Mutations in a minibinder against archaeal 50S ribosomal protein L6

The starting design was a 64-residue minibinder modelled with two helices lying against its target, the archaeal 50S ribosomal protein L6. All structures and binding outcomes described here came from computation rather than measurement.

Target sequence: MEIEIILPEGVKAEKRGGELVFTKNGKENSKELSNPSIAIDIKKGKLVLKTVRDNRNLKTLINTFASHIENLIKGLSEPFVYKLKICGSHFPITVKVEGKNIIISNYLGEKVPRKCRIVGDAEVKVDGNIITVTSNNKEYAGMTAGIIEKTVQIKLHDRRIFQDGIYITEKAGNKV

Starting design: GKEEIERRIRAIERIIDGIQYIADKLEERFGDDPEAQRIIISLMRTVLRLMRIVQELLRELAAQ

Predicted structure:
């Protein structure tokens, strides 16, 4: 089974051991993508992914590799953006970014702030009730957004209806 | 029953907190090391998986 991925103008690809690295205009994006059953061949202007067999498990895996590669390339031209909305009716929620940590205060009137962590090189900005998570790497942006959303929704003592919280409203530019 | 589900949630919450603490310490001590960053990202992936399990358990608890 074979998949070809065309490299857009200005995008270069290289292998660093088990890591596949893409660059454009000084920006870099990379991911560990290695499997003994999948060959990745870098040619002029394209990547060629091949499997030695055509079975369901390898079809799924090669398509997953291709999807990861396409996202790595896309992020070099346009970063992935996730947006979340802070929803608090009685208890105004305050969100602060301190280094790699996100501090969420006054959720349901709680005295102890909740804390979660930014993944990778994702950037988080808070503007009013909107949180914007941006990264050239889709996984880092998505993981960071998911962790923020779930941090206010998973503790056992929070058995209230899901009106108060922080909710993802946009995933990689698509409204949800 | 309900008490067992609640006990599992509390245990997972403690694990999530512990993993985030470890990630913070790795960042503090080895933040510029690419290997440490790879480990931190893997730990955060685990945190997200555990959070999804907690959400499932909370849904189970609410259904009882």
């Amino acid at each position: 089974m074979e998949i070809e991925i065309i490299l857009p103008e200005g995008v270069k690809a290289e292998k660093r051991g088990g890591e596949l690295v893409f660059t454009k205009n000084g920006k870099e994006n990379s991911k560990e993508l290695s499997n003994p059953s999948i060959a990745i061949d870098i040619k002029k202007g394209k990547l060629v992914l091949k499997t030695v067999r055509d079975n369901r498990n390898l079809k799924t895996l090669i398509n997953t590799f291709a999807s990861h590669i396409e996202n790595l390339i896309k992020g070099l031209s346009e970063p992935f953006v996730y947006k979340l909305k802070i929803c608090g009716s009685h208890f105004p929620i305050t969100v602060k970014v301190e280094g790699k940590n996100i501090i969420i205060s006054n959720y349901l009137g709680e005295k102890v702030p909740r804390k979660c962590r930014i993944v990778g090189d994702a950037e988080v900005k808070v503007d009013g009730n909107i949180i914007t998570v941006t990264s050239n790497n889709k996984e880092y942006a998505g993981m960071t957004a998911g962790i923020i959303e779930k941090t206010v929704q998973i503790k056992l003592h929070d058995r209230r209806i899901f009106q108060d919280g922080i909710y993802i409203t946009e995933k990689a530019g698509n409204k949800v | 029953g309900k008490e067992e589900i609640e006990r599992r949630i509390r245990a997972i919450e403690r694990i999530i907190d512990g993993i985030q603490y470890i990630a913070d310490k790795l960042e503090e001590r080895f933040g510029d090391d690419p290997e440490a960053q790879r480990i931190i990202i893997s730990l955060m992936r685990t945190v997200l998986r555990l959070m999804r399990i907690v959400q499932e358990l909370l849904r189970e608890l609410a259904a009882q």

Binder helix 1 presented mainly acidic side chains to the target's Lys115, Arg117, Lys155 and Arg159. Helix 2 laid a largely hydrophobic face along the target helix bearing Met143, Ile147 and Lys150 and onto nearby loops. Each design was compared with the parent sequence, the best obtained up to that point.

1. R38E reversed the charge of a helix 2 arginine that formed a salt bridge with target Glu32. The interaction was predicted to be severely undermined. No reliable pose emerged, plausibly because two carboxylates now faced each other.

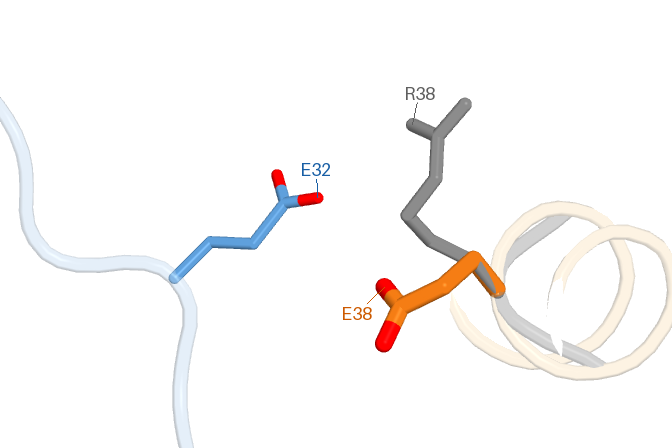
R38E (old side chain gray, new orange) is overlaid on the parent pose beside target Glu32 (blue). In every panel, a dashed line is a polar contact in that particular model; only those that persist from model to model count as bonds in the text.

2. E13G removed a helix 1 side chain that rested on target Lys155 and hydrogen-bonded to the backbone of Leu156. With this mutation, predicted binding was much poorer. The binder could not be placed with confidence; glycine offers neither side-chain contact and may also have loosened the helix.

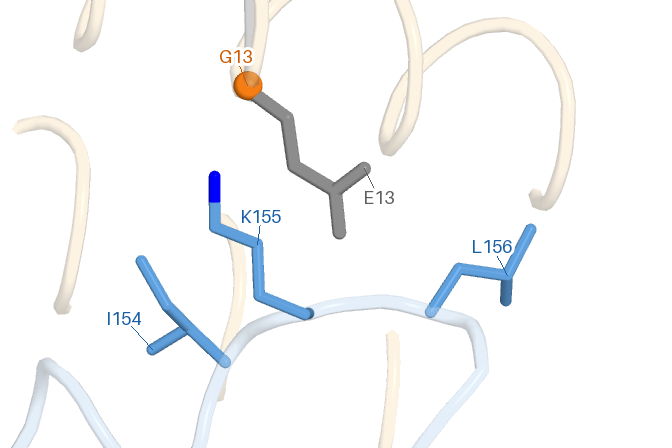
E13G is overlaid on the parent pose near target Ile154, Lys155 and Leu156.

3. R10W put tryptophan in place of a helix 1 arginine lying against target Leu156. A binder carrying it was expected to fall far short of the parent sequence. Its position was uncertain, perhaps because the rigid indole fitted poorly where a flexible chain had lain.

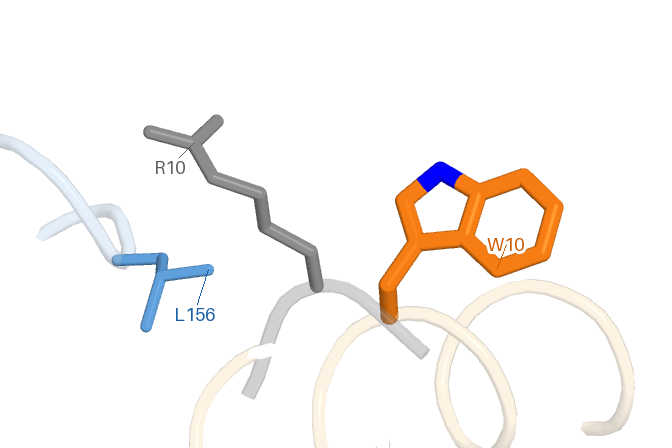
R10W is shown beside target Leu156.

4. E27K changed a helix 1 glutamate that touched target Lys100 and paired with Arg117. The variant was predicted to be much less able to bind. No dependable arrangement was found, consistent with repulsion between the new lysine and those two basic residues.

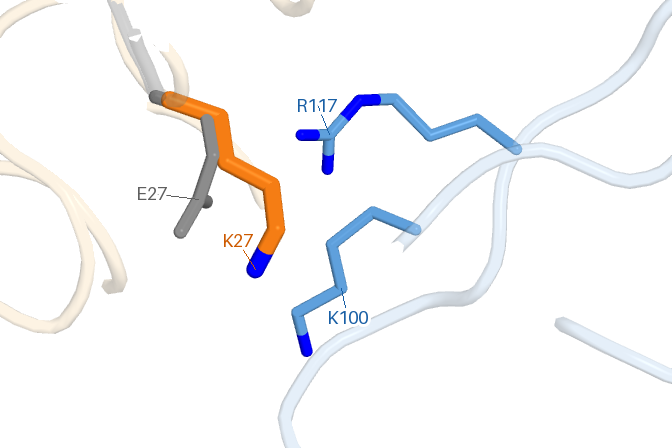
E27K is overlaid on the parent pose with target Lys100 and Arg117.

5. L48E replaced the helix 2 leucine seated among target Met143, Gly146, Ile147 and Lys150. It was expected to weaken binding greatly. The model settled on no convincing pose, probably because burying a carboxylate in this mostly nonpolar patch was costly.

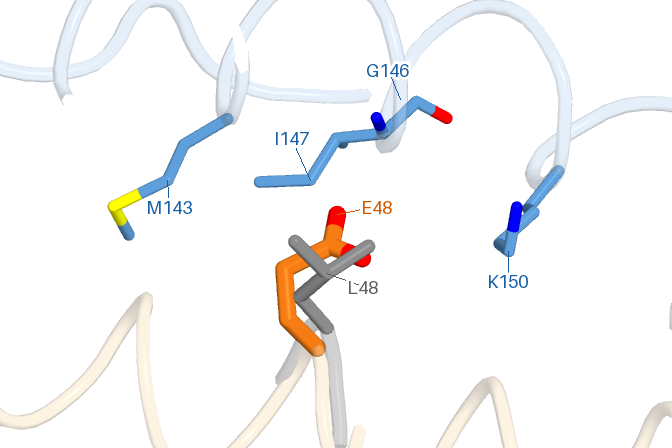
L48E is overlaid on the parent pose among target Met143, Gly146, Ile147 and Lys150.

6. Q55L altered a helix 2 glutamine that lay against target Lys150 and hydrogen-bonded to Gln153. Predicted binding was far worse than that of the parent sequence. The complex was poorly defined, suggesting that this parent may have relied on the hydrogen bond.

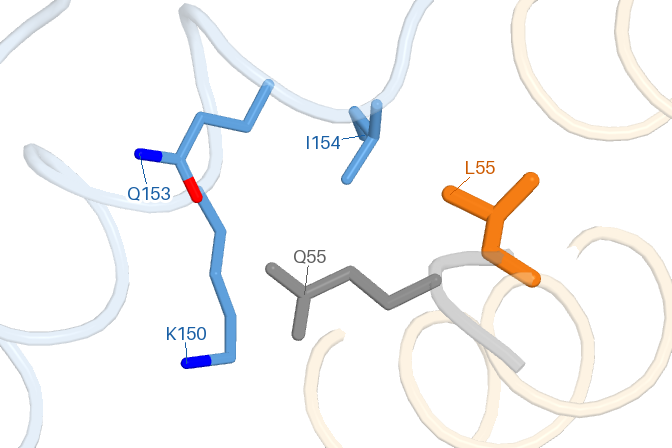
Q55L is overlaid on the parent pose near target Lys150, Gln153 and Ile154.

7. E13D shortened the glutamate that contacted target Lys155 and the Leu156 backbone, keeping its charge. The modelled interaction was badly undermined, and no trustworthy pose resulted. Together with E13G, this suggested that the position needed glutamate's reach or helix-forming tendency, and that charge alone was insufficient.

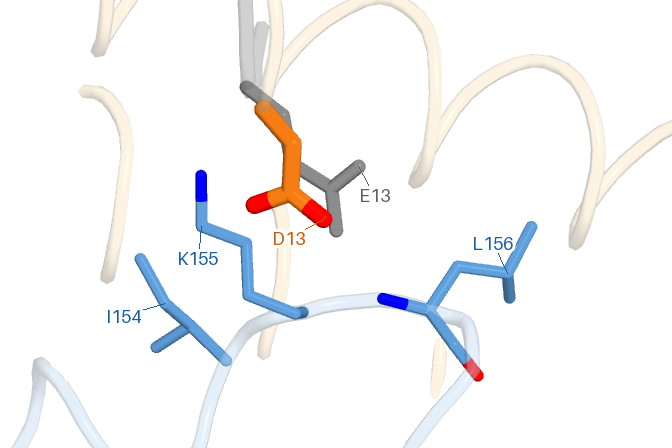
E13D is overlaid on the parent pose near target Ile154, Lys155 and Leu156.

8. L48I substituted an isomer for the leucine touching target Met143, Gly146, Ile147 and Lys150. Binding was predicted to be much poorer. The isoleucine reached only Met143 and Ile147, and binder Ile41 lost contact with target Gly120. Branching close to the backbone probably fitted this patch badly despite the conserved hydrophobicity.

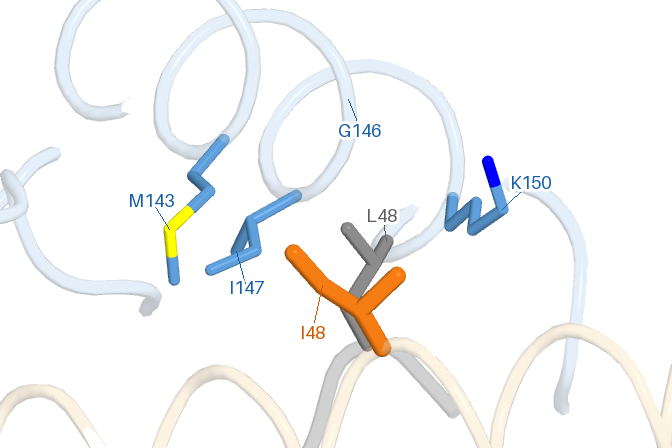
L48I is shown with target Met143, Gly146, Ile147 and Lys150.

9. I9M exchanged a helix 1 isoleucine resting on target Leu156 for a longer, more flexible side chain. This binder was expected to underperform the parent sequence by a wide margin. It had no well-defined pose, and the one original contact did not explain so large an effect.

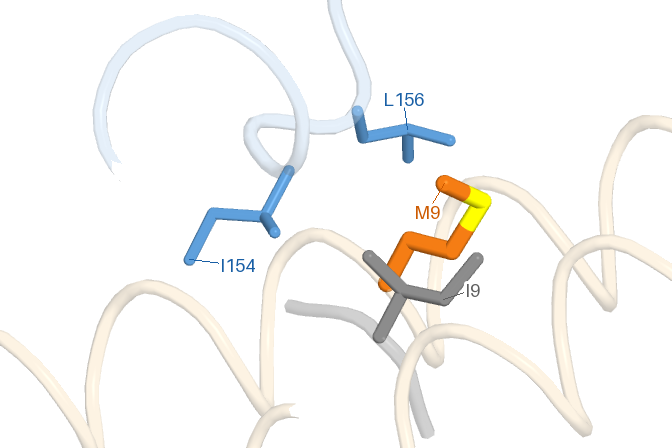
I9M is overlaid on the parent pose near target Ile154 and Leu156.

10. L58D introduced an acid late in helix 2, where leucine had touched target Ile154. The variant was predicted to be better able to bind and became the parent sequence. Asp58 lay against target Lys155 and hydrogen-bonded to His157 and the Leu156 backbone. Binder Asp24 gained a hydrogen bond to target Asn101, while binder Glu6, Ile9 and Arg10 no longer packed against target Leu156. Polar bonding to this basic loop apparently outweighed the lost nonpolar contacts.

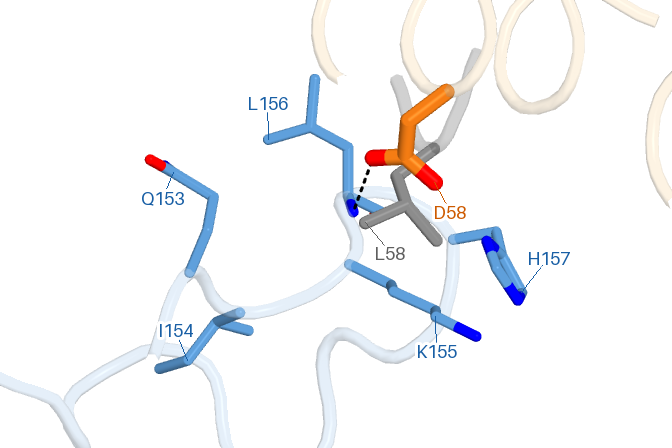
L58D is shown with target Gln153, Ile154, Lys155, Leu156 and His157.

11. M44I, made with L58D in place, changed a helix 2 methionine lying on target Arg117 and Val119. It was expected to weaken binding sharply. The binder adopted a different pose, with Ile44 against target His90, Phe91 and Phe162. The shorter, branched side chain may have been unable to sustain the original fit.

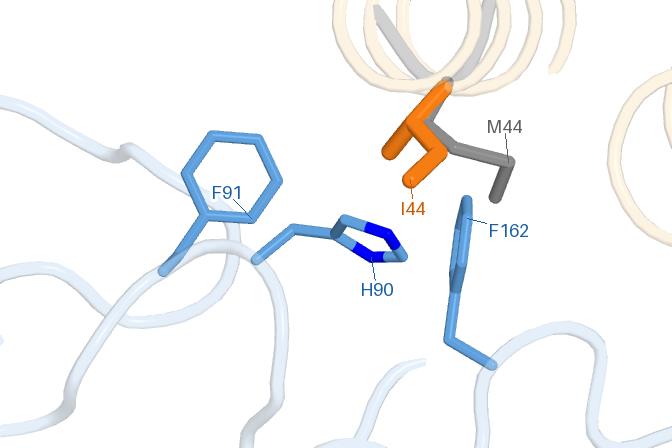
M44I is shown near target His90, Phe91 and Phe162, with the parent binder overlaid on the new pose.

12. I41M replaced a helix 2 isoleucine that contacted target Gly120 and Tyr140. Predicted binding was worse than that of the parent sequence. Met41 kept Tyr140, gave up Gly120 and reached Val119, Glu139 and Met143, while binder Met51 gained contact with target Ile154. The added contacts did not account for the decline; compact isoleucine may simply have fitted more snugly.

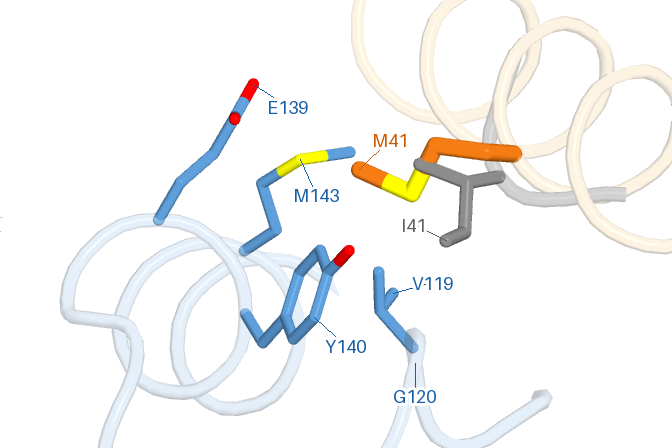
I41M is shown with target Val119, Gly120, Glu139, Tyr140 and Met143.

13. A23R placed a long, basic side chain in helix 1, where alanine sat against target Arg117. The interaction was predicted to be heavily undermined. No credible pose remained, possibly owing to crowding and repulsion between the two arginines.

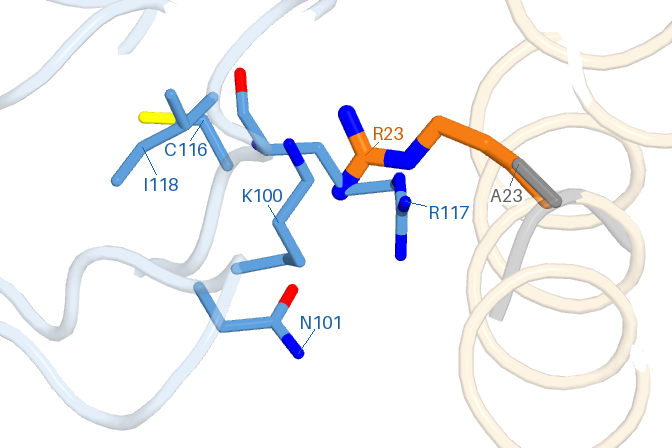
A23R is overlaid on the parent pose near target Lys100, Asn101, Cys116, Arg117 and Ile118.

14. A23K put lysine at the same alanine beside target Arg117. Binding was again predicted to be much poorer. Placement was unreliable, supporting the inference that a long, positive side chain was unsuited to this spot.

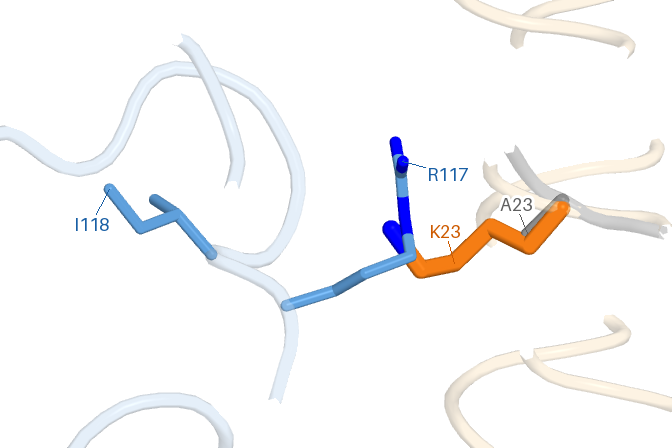
A23K is overlaid on the parent pose beside target Arg117 and Ile118.

15. L48F enlarged the leucine that, in this parent, touched target Met143, Ile147 and Lys150. The binder was expected to track the parent sequence closely, and the mutation was not retained. Phe48 contacted Met143, Gly146 and Ile147 but not Lys150, and binder Gln55 lost its hydrogen bond to that lysine. Given L48E and L48I, the site seemed to accept nonpolar side chains that branched farther from the backbone.

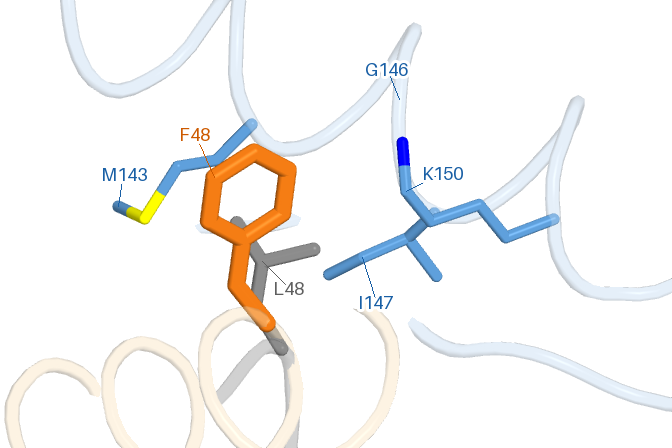
L48F is shown with target Met143, Gly146, Ile147 and Lys150.

16. R45M neutralized a helix 2 arginine that paired with target Glu139 and lay against Met143. The variant was predicted to be far less able to bind. It yielded no secure pose, suggesting that nonpolar contact could not substitute for the salt bridge.

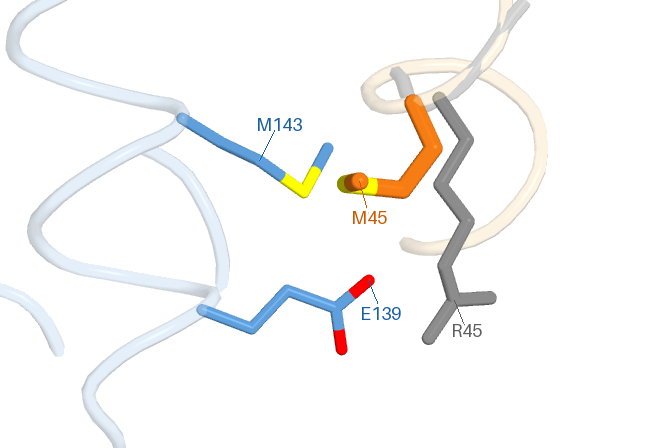
R45M is overlaid on the parent pose with target Glu139 and Met143.

17. Q55L was made again, now alongside L58D, in a parent where the glutamine hydrogen-bonded to target Lys150. It was expected to improve binding, and this design became the parent sequence. Leu55 nestled against target Lys150, Gln153 and Ile154. Binder Glu13 regained contact with target Lys155 and hydrogen-bonded to its backbone, and binder Asp17 formed a salt bridge with it, while binder Asp58 moved off it. Since only L58D distinguished this from design 6, Asp58 may have anchored this end of the helix enough for hydrophobic packing to replace the hydrogen bond.

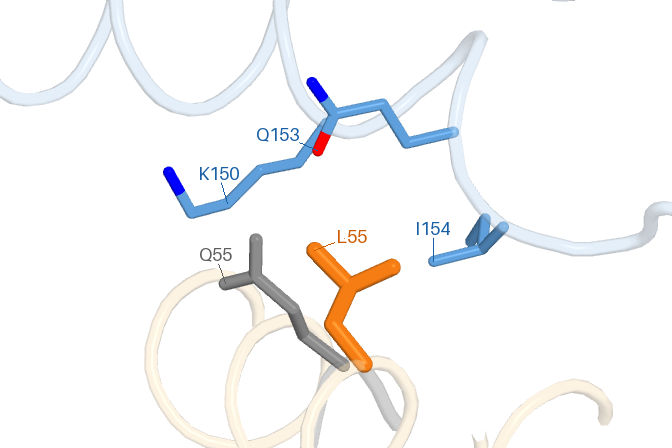
Q55L is shown with target Lys150, Gln153 and Ile154.

18. A23V added modest bulk to the alanine against target Arg117. Predicted binding was about equal to that of the parent sequence, which was kept. Val23 still touched Arg117, although binder Gln20 lost its hydrogen bond to that residue's backbone. A small, neutral side chain evidently fitted where arginine and lysine had not.

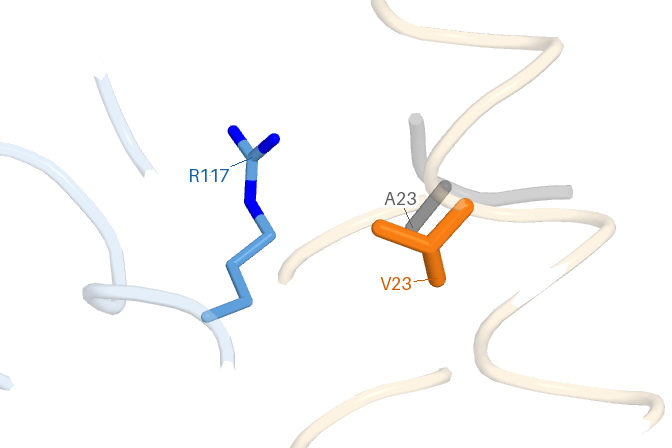
A23V is shown beside target Arg117.

The best design overall was design 17, carrying L58D and Q55L. It was predicted to bind far better than the starting design, with a confidently modelled interface in which binder Asp58 formed a salt bridge with target Arg159.

Final design: GKEEIERRIRAIERIIDGIQYIADKLEERFGDDPEAQRIIISLMRTVLRLMRIVLELDRELAAQ

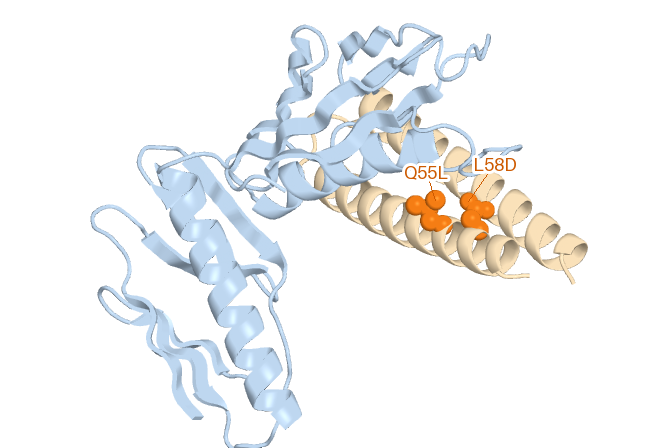
The final complex is shown with the target pale blue, the binder pale orange and the side chains that differ from the start as orange spheres.

Overall, the predictions favored a hydrophobic strip on binder helix 2 bordered by complementary charges. The strip called for isoleucine at 41 against target Gly120 and Tyr140, methionine at 44 against target Arg117 and Val119, and leucine or phenylalanine at 48 against target Met143 and Ile147. Binder Met51 and Val54, which were not varied, extended it to target Ile154. Aspartate was favored at 58 beside the target's basic loop, and leucine at 55 only once that aspartate was present.

Around the strip, the predictions favored binder Arg38 and Arg45 opposite target Glu32 and Glu139, and binder Glu13 and Glu27 opposite target Lys155 and Arg117. Binder Asp17 and Asp24 added salt bridges but were not tested, and position 23 suited a small, neutral residue. The changes to avoid were reversing or removing the tested charges, shortening Glu13, placing a long basic residue at 23, burying an acid at 48, and using isoleucine at 44 or 48. Methionine at 41 was also disfavored, as were methionine at 9 and tryptophan at 10 in the starting design.